Student: How can a binder satisfy both the polar backbone and the hydrophobic side chains of a target strand flanked by loops? The target here is NADPH-dependent 1-acyldihydroxyacetone phosphate reductase from Agaricomycetes incertae sedis, possibly just one domain.

Target sequence: MVTSPKVVLITGCSKGGIGFSLCEEFASQGCKVYATARKLESMEGFAHENIEQLKLDVTSDEDVHEVISTVIEREGRIDVVVNNAGAACMGPLIDISMDDIRRTYETNTFSIIRMAKAIIPYMAARKSGTIVNIGSVVGETPTPWSGVYASTKSAWSSSVRAL

Starting minibinder, 80 residues: SRNLRARIEAGRLSPDQYYVTIDAEDDDGRRVRITLIAPRPILPEDVTAELDENDNLVVTLDPNAVSPDDIIIINIDIFI

This is the structural model for those sequences.
């Protein structure tokens, strides 16, 4: 019997990145995917018709609320949120300004908290959900999210893919 | 296709947060760390990590180790 597909919301889905590839993979597994990026034109070329595209600036409280509300209105659920949006700090450390470091932290850390706070009411109401946080490590420093908690579950027990 | 080396550790972050961390590296030096966080104890034997035929790292959590009502947080750290 066919059930409603899992609904997946993914941030940072510009072509050429991990988020774009994750959208293709979730879609190939039969999920309904909402791919998001700051600019819609950066997400051209998806091969699957079950990928919808939305504009999202993860540093904006209003954008996060609006996108999540839109997906909930359309689908009635969000089963998985993948926080992949991030700003890279590029270049030798001595050339990176403190403002660039702050912006990177705001994009990579605060946006994940902002997303979690926006989605938790819906996942808790359904008693179901999975939050996936994608990070990159320089010097083996883990991401700061081990303390973020949401109160429902993942049915996605079969795989996590690294590209 | 290629050998996978993985270290799997488990622990507790708080009274309601338990984790398993998989630190995996293949023969090409691709390395990833995956941390599963659950509201109930999960153990290294509840988790497997394998490369599939397309060289994707597949991490499986035994569905009996968790409840459908649990919220699972997955942190994925990709080493560059």
């Amino acid at each position: 019997m066919v059930t409603s597909p899992k609904v997946v919301l993914i941030t940072g889905c510009s072509k050429g990145g991990i988020g774009f590839s994750l959208c293709e993979e979730f879609a190939s597994q039969g999920c309904k995917v909402y791919a998001t990026a700051r600019k819609l034109e950066s997400m051209e070329g998806f091969a699957h018709e079950n990928i919808e595209q939305l504009k999202l600036d993860v540093t904006s409280d209003e954008d996060v609320h609006e996108v999540i509300s839109t997906v909930i209105e359309r689908e009635g659920r969000i089963d998985v949120v993948v926080n992949n949006a991030g700003a890279a700090c590029m270049g030798p450390l001595i050339d990176i300004s403190m403002d660039d470091i702050r912006r990177t932290y705001e994009t990579n850390t605060f946006s994940i908290i902002r997303m979690a706070k926006a989605i938790i009411p819906y996942m808790a109401a359904r008693k179901s959900g999975t939050i996936v946080n994608i990070g990159s490590v320089v010097g083996e420093t883990p991401t700061p999210w081990s303390g973020v908690y949401a109160s429902t579950k993942s049915a996605w027990s079969s795989s996590v893919r690294a590209l | 296709s290629r050998n996978l080396r993985a270290r799997i550790e488990a622990g507790r972050l708080s009274p309601d947060q338990y984790y398993v961390t998989i630190d995996a590296e293949d023969d090409d030096g691709r390395r990833v760390r995956i941390t599963l966080i659950a509201p109930r104890p999960i153990l290294p034997e509840d988790v497997t990590a394998e490369l599939d035929e397309n060289d994707n790292l597949v991490v499986t959590l035994d569905p009996n180790a968790v409840s459908p009502d649990d919220i699972i947080i997955i942190n994925i750290d990709i080493f560059i």

Tutor: In the starting model, the binder's sixth strand pairs with the target backbone from Ile131 to Val137. All structures and outcomes here are computed rather than measured, so real binding may differ.

Student: What does R33K/V58L do, in strands three and five?

Tutor: It is predicted to impair binding. Binder Val58 rests on target Ser159, while binder Arg33 has no stable contact. The variant cannot be placed reliably, leaving the cause unclear.

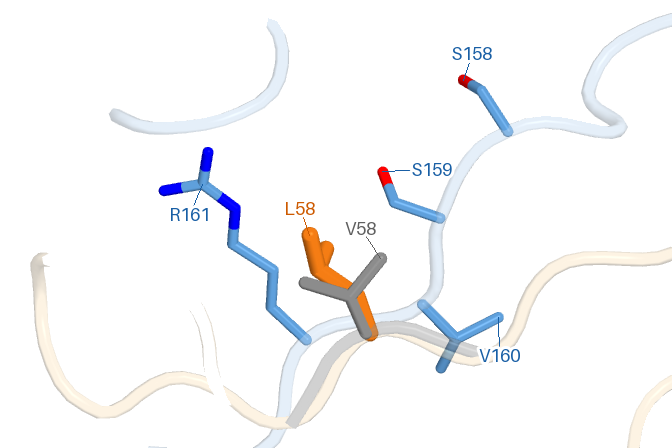
V58L overlaid on the reference pose, with the old side chain gray, the new one orange, and target residues, including Ser159 and Val160, blue. Here and below, any dashes link polar atoms that lie close in one sampled model; the text counts only contacts that most of the models share.

Student: And L61Y/I74V, in strands five and six?

Tutor: This pair is predicted to be deleterious. Binder Leu61 lacks a steady partner, but Ile74 pairs with target Ile131 and Asn133 and packs against Val132. Valine might weaken that packing, though the new pose is uncertain.

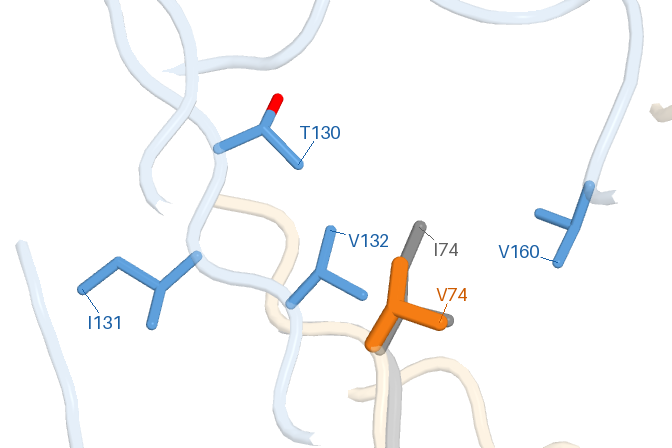
I74V overlaid on the reference pose near target Ile131 and Val132.

Student: What about replacing three aspartates, D26W/D70M/D77L?

Tutor: That is predicted to improve binding, and it becomes the reference, the best design so far, on which subsequent substitutions build. Binder Leu77 packs along target Gly135, Ser136 and Val137, where aspartate made only glancing contact; an uncharged side chain plausibly suits this uncharged surface. Loop residue Met70 gains backbone hydrogen bonds to target Lys127 and Gly129, while binder Trp26 finds no steady partner. The pose shifts, parting binder Asn56 from target Arg161, and no substitution can take sole credit.

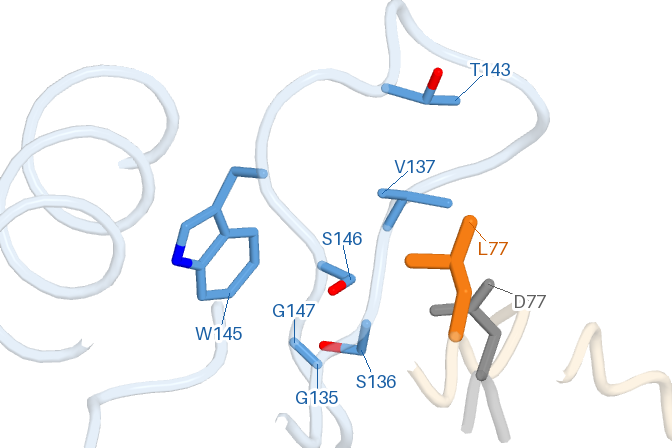
D77L beside target Gly135, Ser136 and Val137.

Student: How does T48I/P68W fare, in strand four and a loop?

Tutor: It is predicted to be beneficial, and both substitutions are kept. Binder Trp68 retains proline's backbone hydrogen bond to target Ser128 and adds packing against Lys6, Val80, Trp156 and Val160. Its broad ring probably covers surface that proline cannot reach. Binder position 48 remains without stable contact, and a shift costs the contacts of Met70 with target Lys127 and of binder Ile71 with target Ala124.

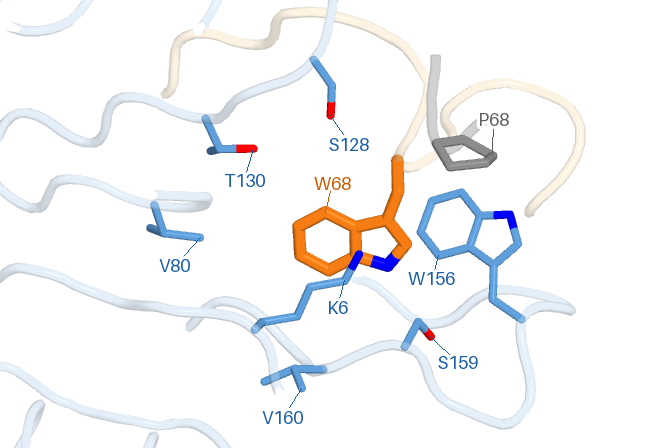
P68W among target Lys6, Val80, Trp156 and Val160.

Student: And N56R/I80Q, in strand five and at the C-terminus?

Tutor: Binding is predicted to improve, making this the reference. Binder Arg56 packs against target Arg161 despite their like charges. Binder Ile80 had packed against target Ser136, Val138 and Trp145 and paired with Val137, whereas glutamine only skims that region. These contacts do not explain the gain, though the accompanying shift in pose may matter.

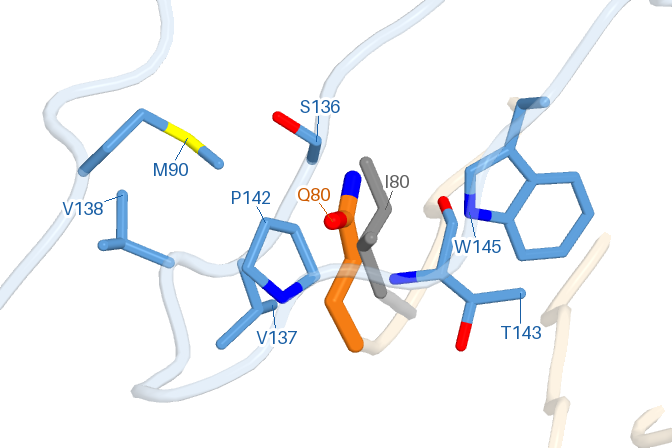
I80Q near target Ser136, Val137 and Trp145.

Student: What happens with R31Q/I74L?

Tutor: It is predicted to impair binding severely. Binder Arg31 has no regular contact, while Ile74 lies against target Thr130 and Val132. Leucine branches farther from the backbone and may fit this strand poorly, but no dependable pose emerges.

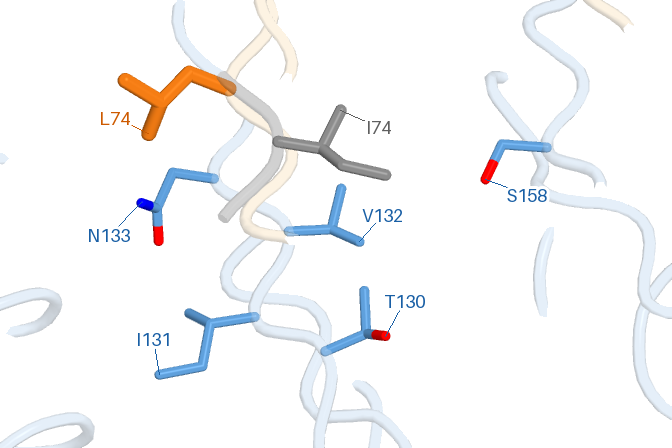
I74L overlaid on the reference pose near target Thr130 and Val132.

Student: And R30N/W68P?

Tutor: The change is predicted to be deleterious. In strand three, binder Arg30 packs against target Thr143 and Leu163 and hydrogen-bonds to the latter's backbone; the shorter asparagine does neither. Binder Pro68 keeps the bond to target Ser128 but loses tryptophan's packing. Either loss could matter, despite some new packing elsewhere.

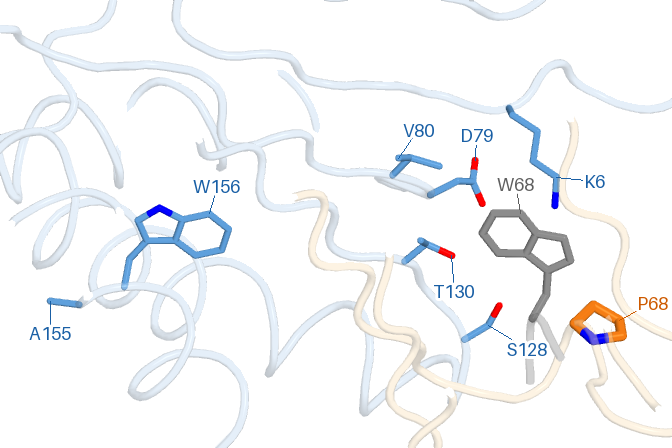
W68P near target Lys6, Val80, Ser128 and Trp156.

Student: What does L77V/Q80I give?

Tutor: It is predicted to impair binding. The smaller binder Val77 holds target Val137 but loses Ser136, and binder Ile78 leaves target Trp145 as the pose moves. Binder Ile80 regains its backbone bond to target Val137, and binder Arg56 forms a salt bridge with target Glu25, apparently without compensating.

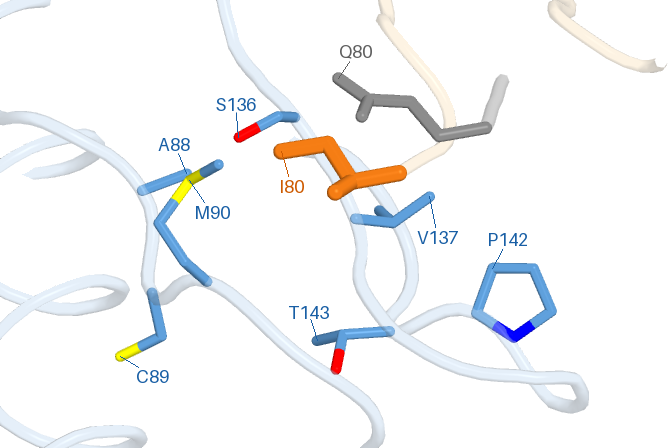
Q80I beside target Ser136 and Val137.

Student: How about R30N/N75I/L77D?

Tutor: This round is predicted to be strongly deleterious, with no reliable placement. Besides losing Arg30, the binder gives up the Asn75 amide, which can hydrogen-bond to target Asn133, and puts a charge where leucine met target Val137. Their separate effects are unknown.

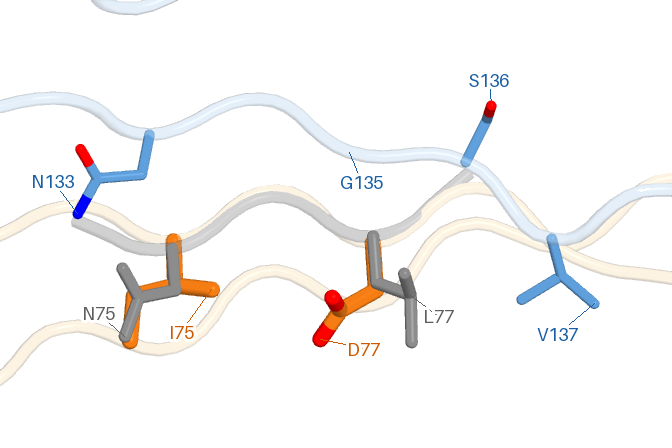
N75I/L77D overlaid on the reference pose along target Asn133, Ser136 and Val137.

Student: And S67E/I71A/I72W, around the start of strand six?

Tutor: Binding is predicted to be greatly impaired. Binder Glu67 loses serine's contact with target Trp156, and binder Ala71 loses isoleucine's packing against target Met123 and Ser128. Binder Trp72 keeps its backbone pairing and adds contact with target Thr130, but the shift pulls binder Trp68 from target Lys6, Val80 and Ser128.

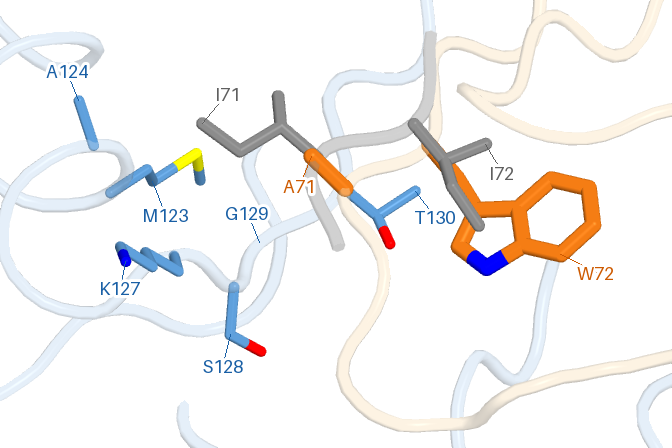
I71A/I72W near target Met123, Ser128 and Thr130.

Student: What comes of L61Q/I71D?

Tutor: It is predicted to be highly deleterious. Binder Leu61 only grazes target Trp156 and Ser157, whereas binder Ile71 sits against target Met123. A carboxylate beside methionine is plausibly costly, although the variant's pose is unresolved.

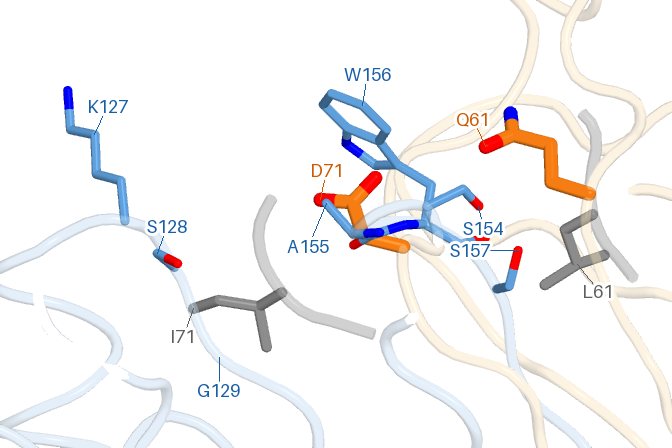
L61Q/I71D overlaid on the reference pose near target Ser128, Trp156 and Ser157.

Student: And M70R/I74V?

Tutor: The pair is predicted to impair binding sharply, and no trustworthy pose results. Binder Met70 bonds through its backbone to target Lys127 and Gly129, so arginine might bring like charges together. Valine trims the binder side chain lying against target Thr130 and Val132.

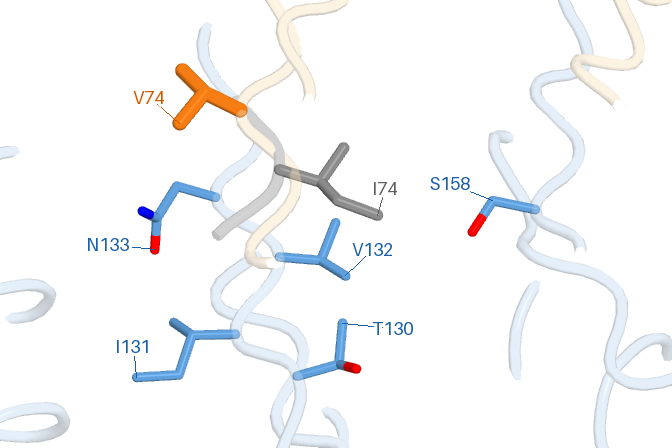
I74V overlaid on the reference pose beside target Thr130 and Val132.

Student: What about L57E/I78Y, in strands five and six?

Tutor: A strongly deleterious effect is predicted. Binder Leu57 brushes target Val160 through Ala162, while binder Ile78 pairs with target Gly135 and Val137 and packs against Trp145. The new charge or tyrosine's bulk could interfere, but the pose is too uncertain to tell.

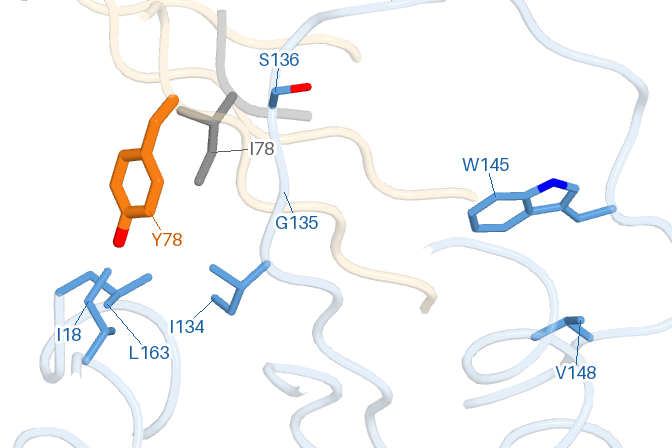
I78Y near target Gly135, Trp145 and Val148.

Student: And D52R/Q80H?

Tutor: It is predicted to impair binding greatly. Binder position 52 has no steady contact either way. His80 gains a backbone bond to target Val137, but the binder shifts and its Trp68 loses target Lys6, Val80 and Ser128, which may outweigh that gain.

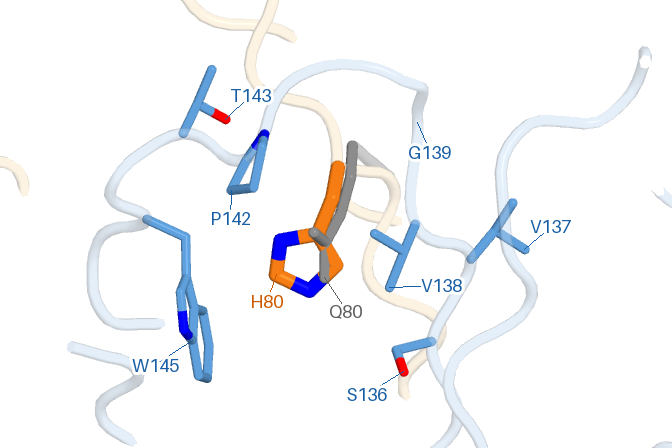
Q80H near target Val137, Pro142 and Trp145.

Student: How does R56N/I74T do?

Tutor: It is predicted to be very deleterious, without a credible pose. The binder loses the arginine that meets target Arg161. Threonine keeps isoleucine's branching but is smaller and polar, probably a poor match for target Val132.

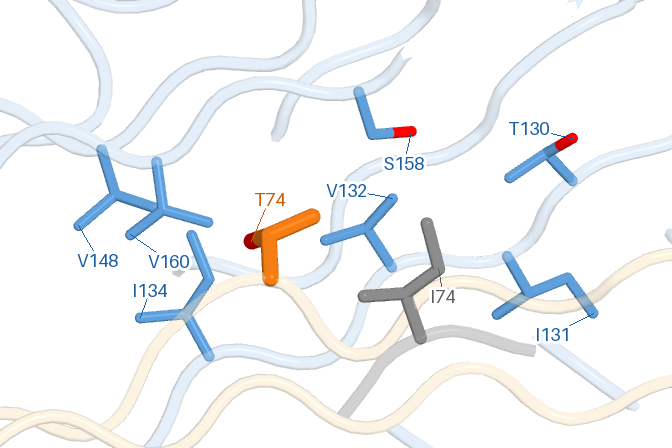
I74T overlaid on the reference pose near target Thr130 and Val132.

Student: And I74L/Q80T?

Tutor: Severely impaired binding is predicted. Binder Gln80 touches the target only lightly, while Ile74 is central to the paired strand. As in the earlier round with leucine there, placement is unreliable, suggesting that shape matters as well as hydrophobicity.

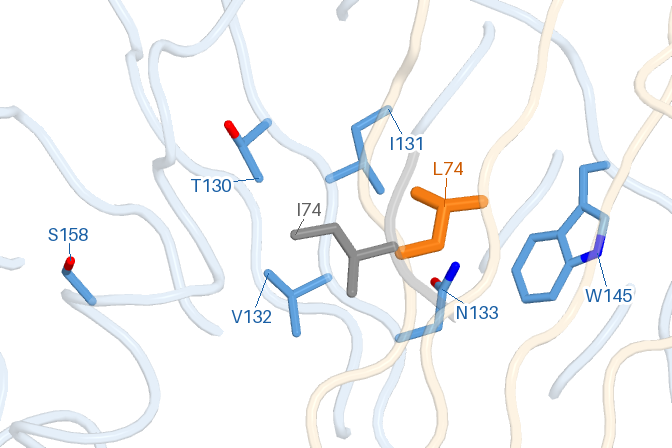
I74L beside target Thr130, Ile131 and Val132.

Student: What does R30L/D55L/N75T do?

Tutor: It is predicted to be deleterious. Binder Leu30 loses arginine's contacts with target Thr143 and Leu163, and binder Leu55 loses a faint touch on target Ala162. Binder Thr75 merely grazes target Asn133, perhaps too short to hydrogen-bond. A salt bridge from binder Arg56 to target Glu25 again appears without a net benefit.

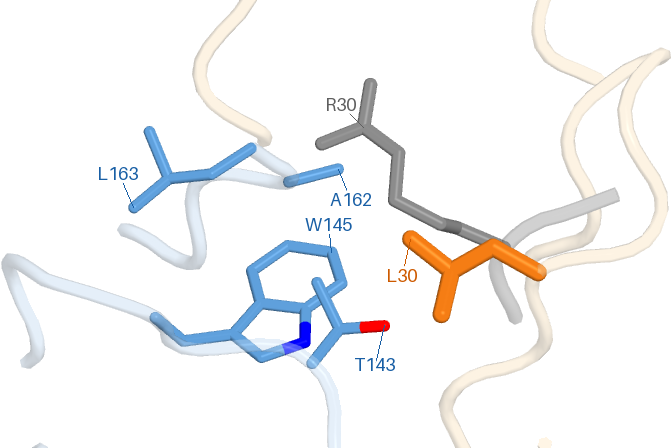
R30L near target Thr143 and Leu163.

Student: And W26D/R56N/Q80I?

Tutor: These reversions are predicted to impair binding heavily. Binder position 26 moves from target Ala162 to Trp145, binder position 56 trades target Arg161 for Gly147 and Ala162, and binder Ile80 packs along target Ser136 to Val138. Other contacts form too, but binder Trp68 and Ile76 lose target Val80 and Val132 respectively, possibly the more valuable packing.

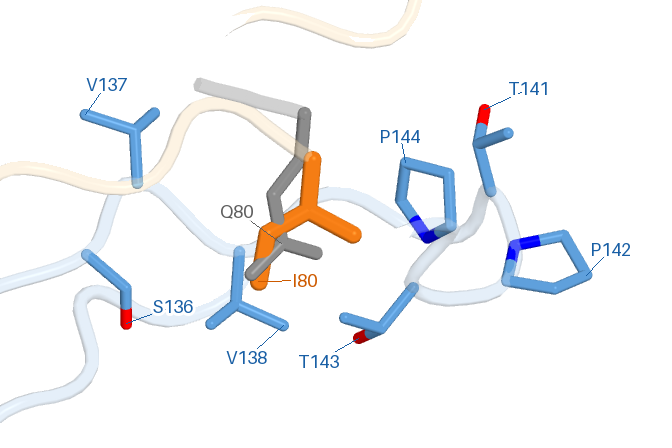
Q80I beside target Ser136, Val137 and Val138.

Student: Which design is best overall?

Tutor: The one carrying D26W/T48I/N56R/P68W/D70M/D77L/I80Q. It has a confidently modelled interface and is predicted to bind far better than the start.

Its sequence: SRNLRARIEAGRLSPDQYYVTIDAEWDDGRRVRITLIAPRPILPEDVIAELDENDRLVVTLDPNAVSWDMIIIINILIFQ

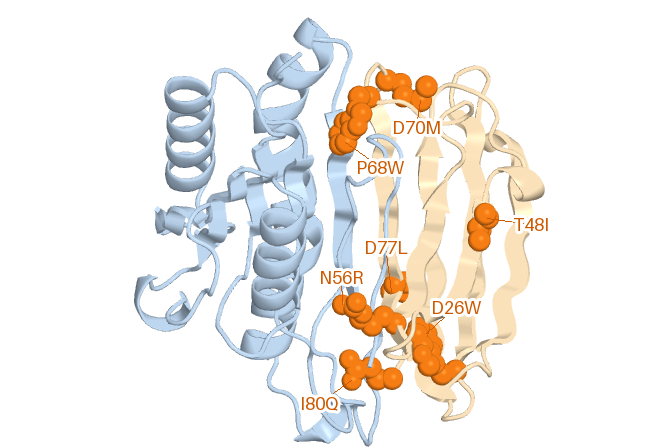
The final complex, with the target pale blue, the binder pale orange and the substituted side chains as orange spheres.

Student: So what does this target want from a binder?

Tutor: The predictions favor backbone pairing from binder positions 70 to 78 along target Lys127 to Val137, supported by hydrophobic side chains: isoleucines at binder positions 71, 74, 76 and 78, and leucine at 77. They also favor an amide at 75 for target Asn133, a large aromatic at 68 near target Val80 and Trp156, and a long hydrogen-bond donor at 30 for target Leu163. Binder Arg56 and Gln80 are favored together, for unclear reasons.

They disfavor charges at binder positions 71 and 77, and local gains that dislodge Trp68. Every variant replacing Ile74 also fares worse, even with similar side chains. Since substitutions always come in groups here, each of these preferences remains an inference.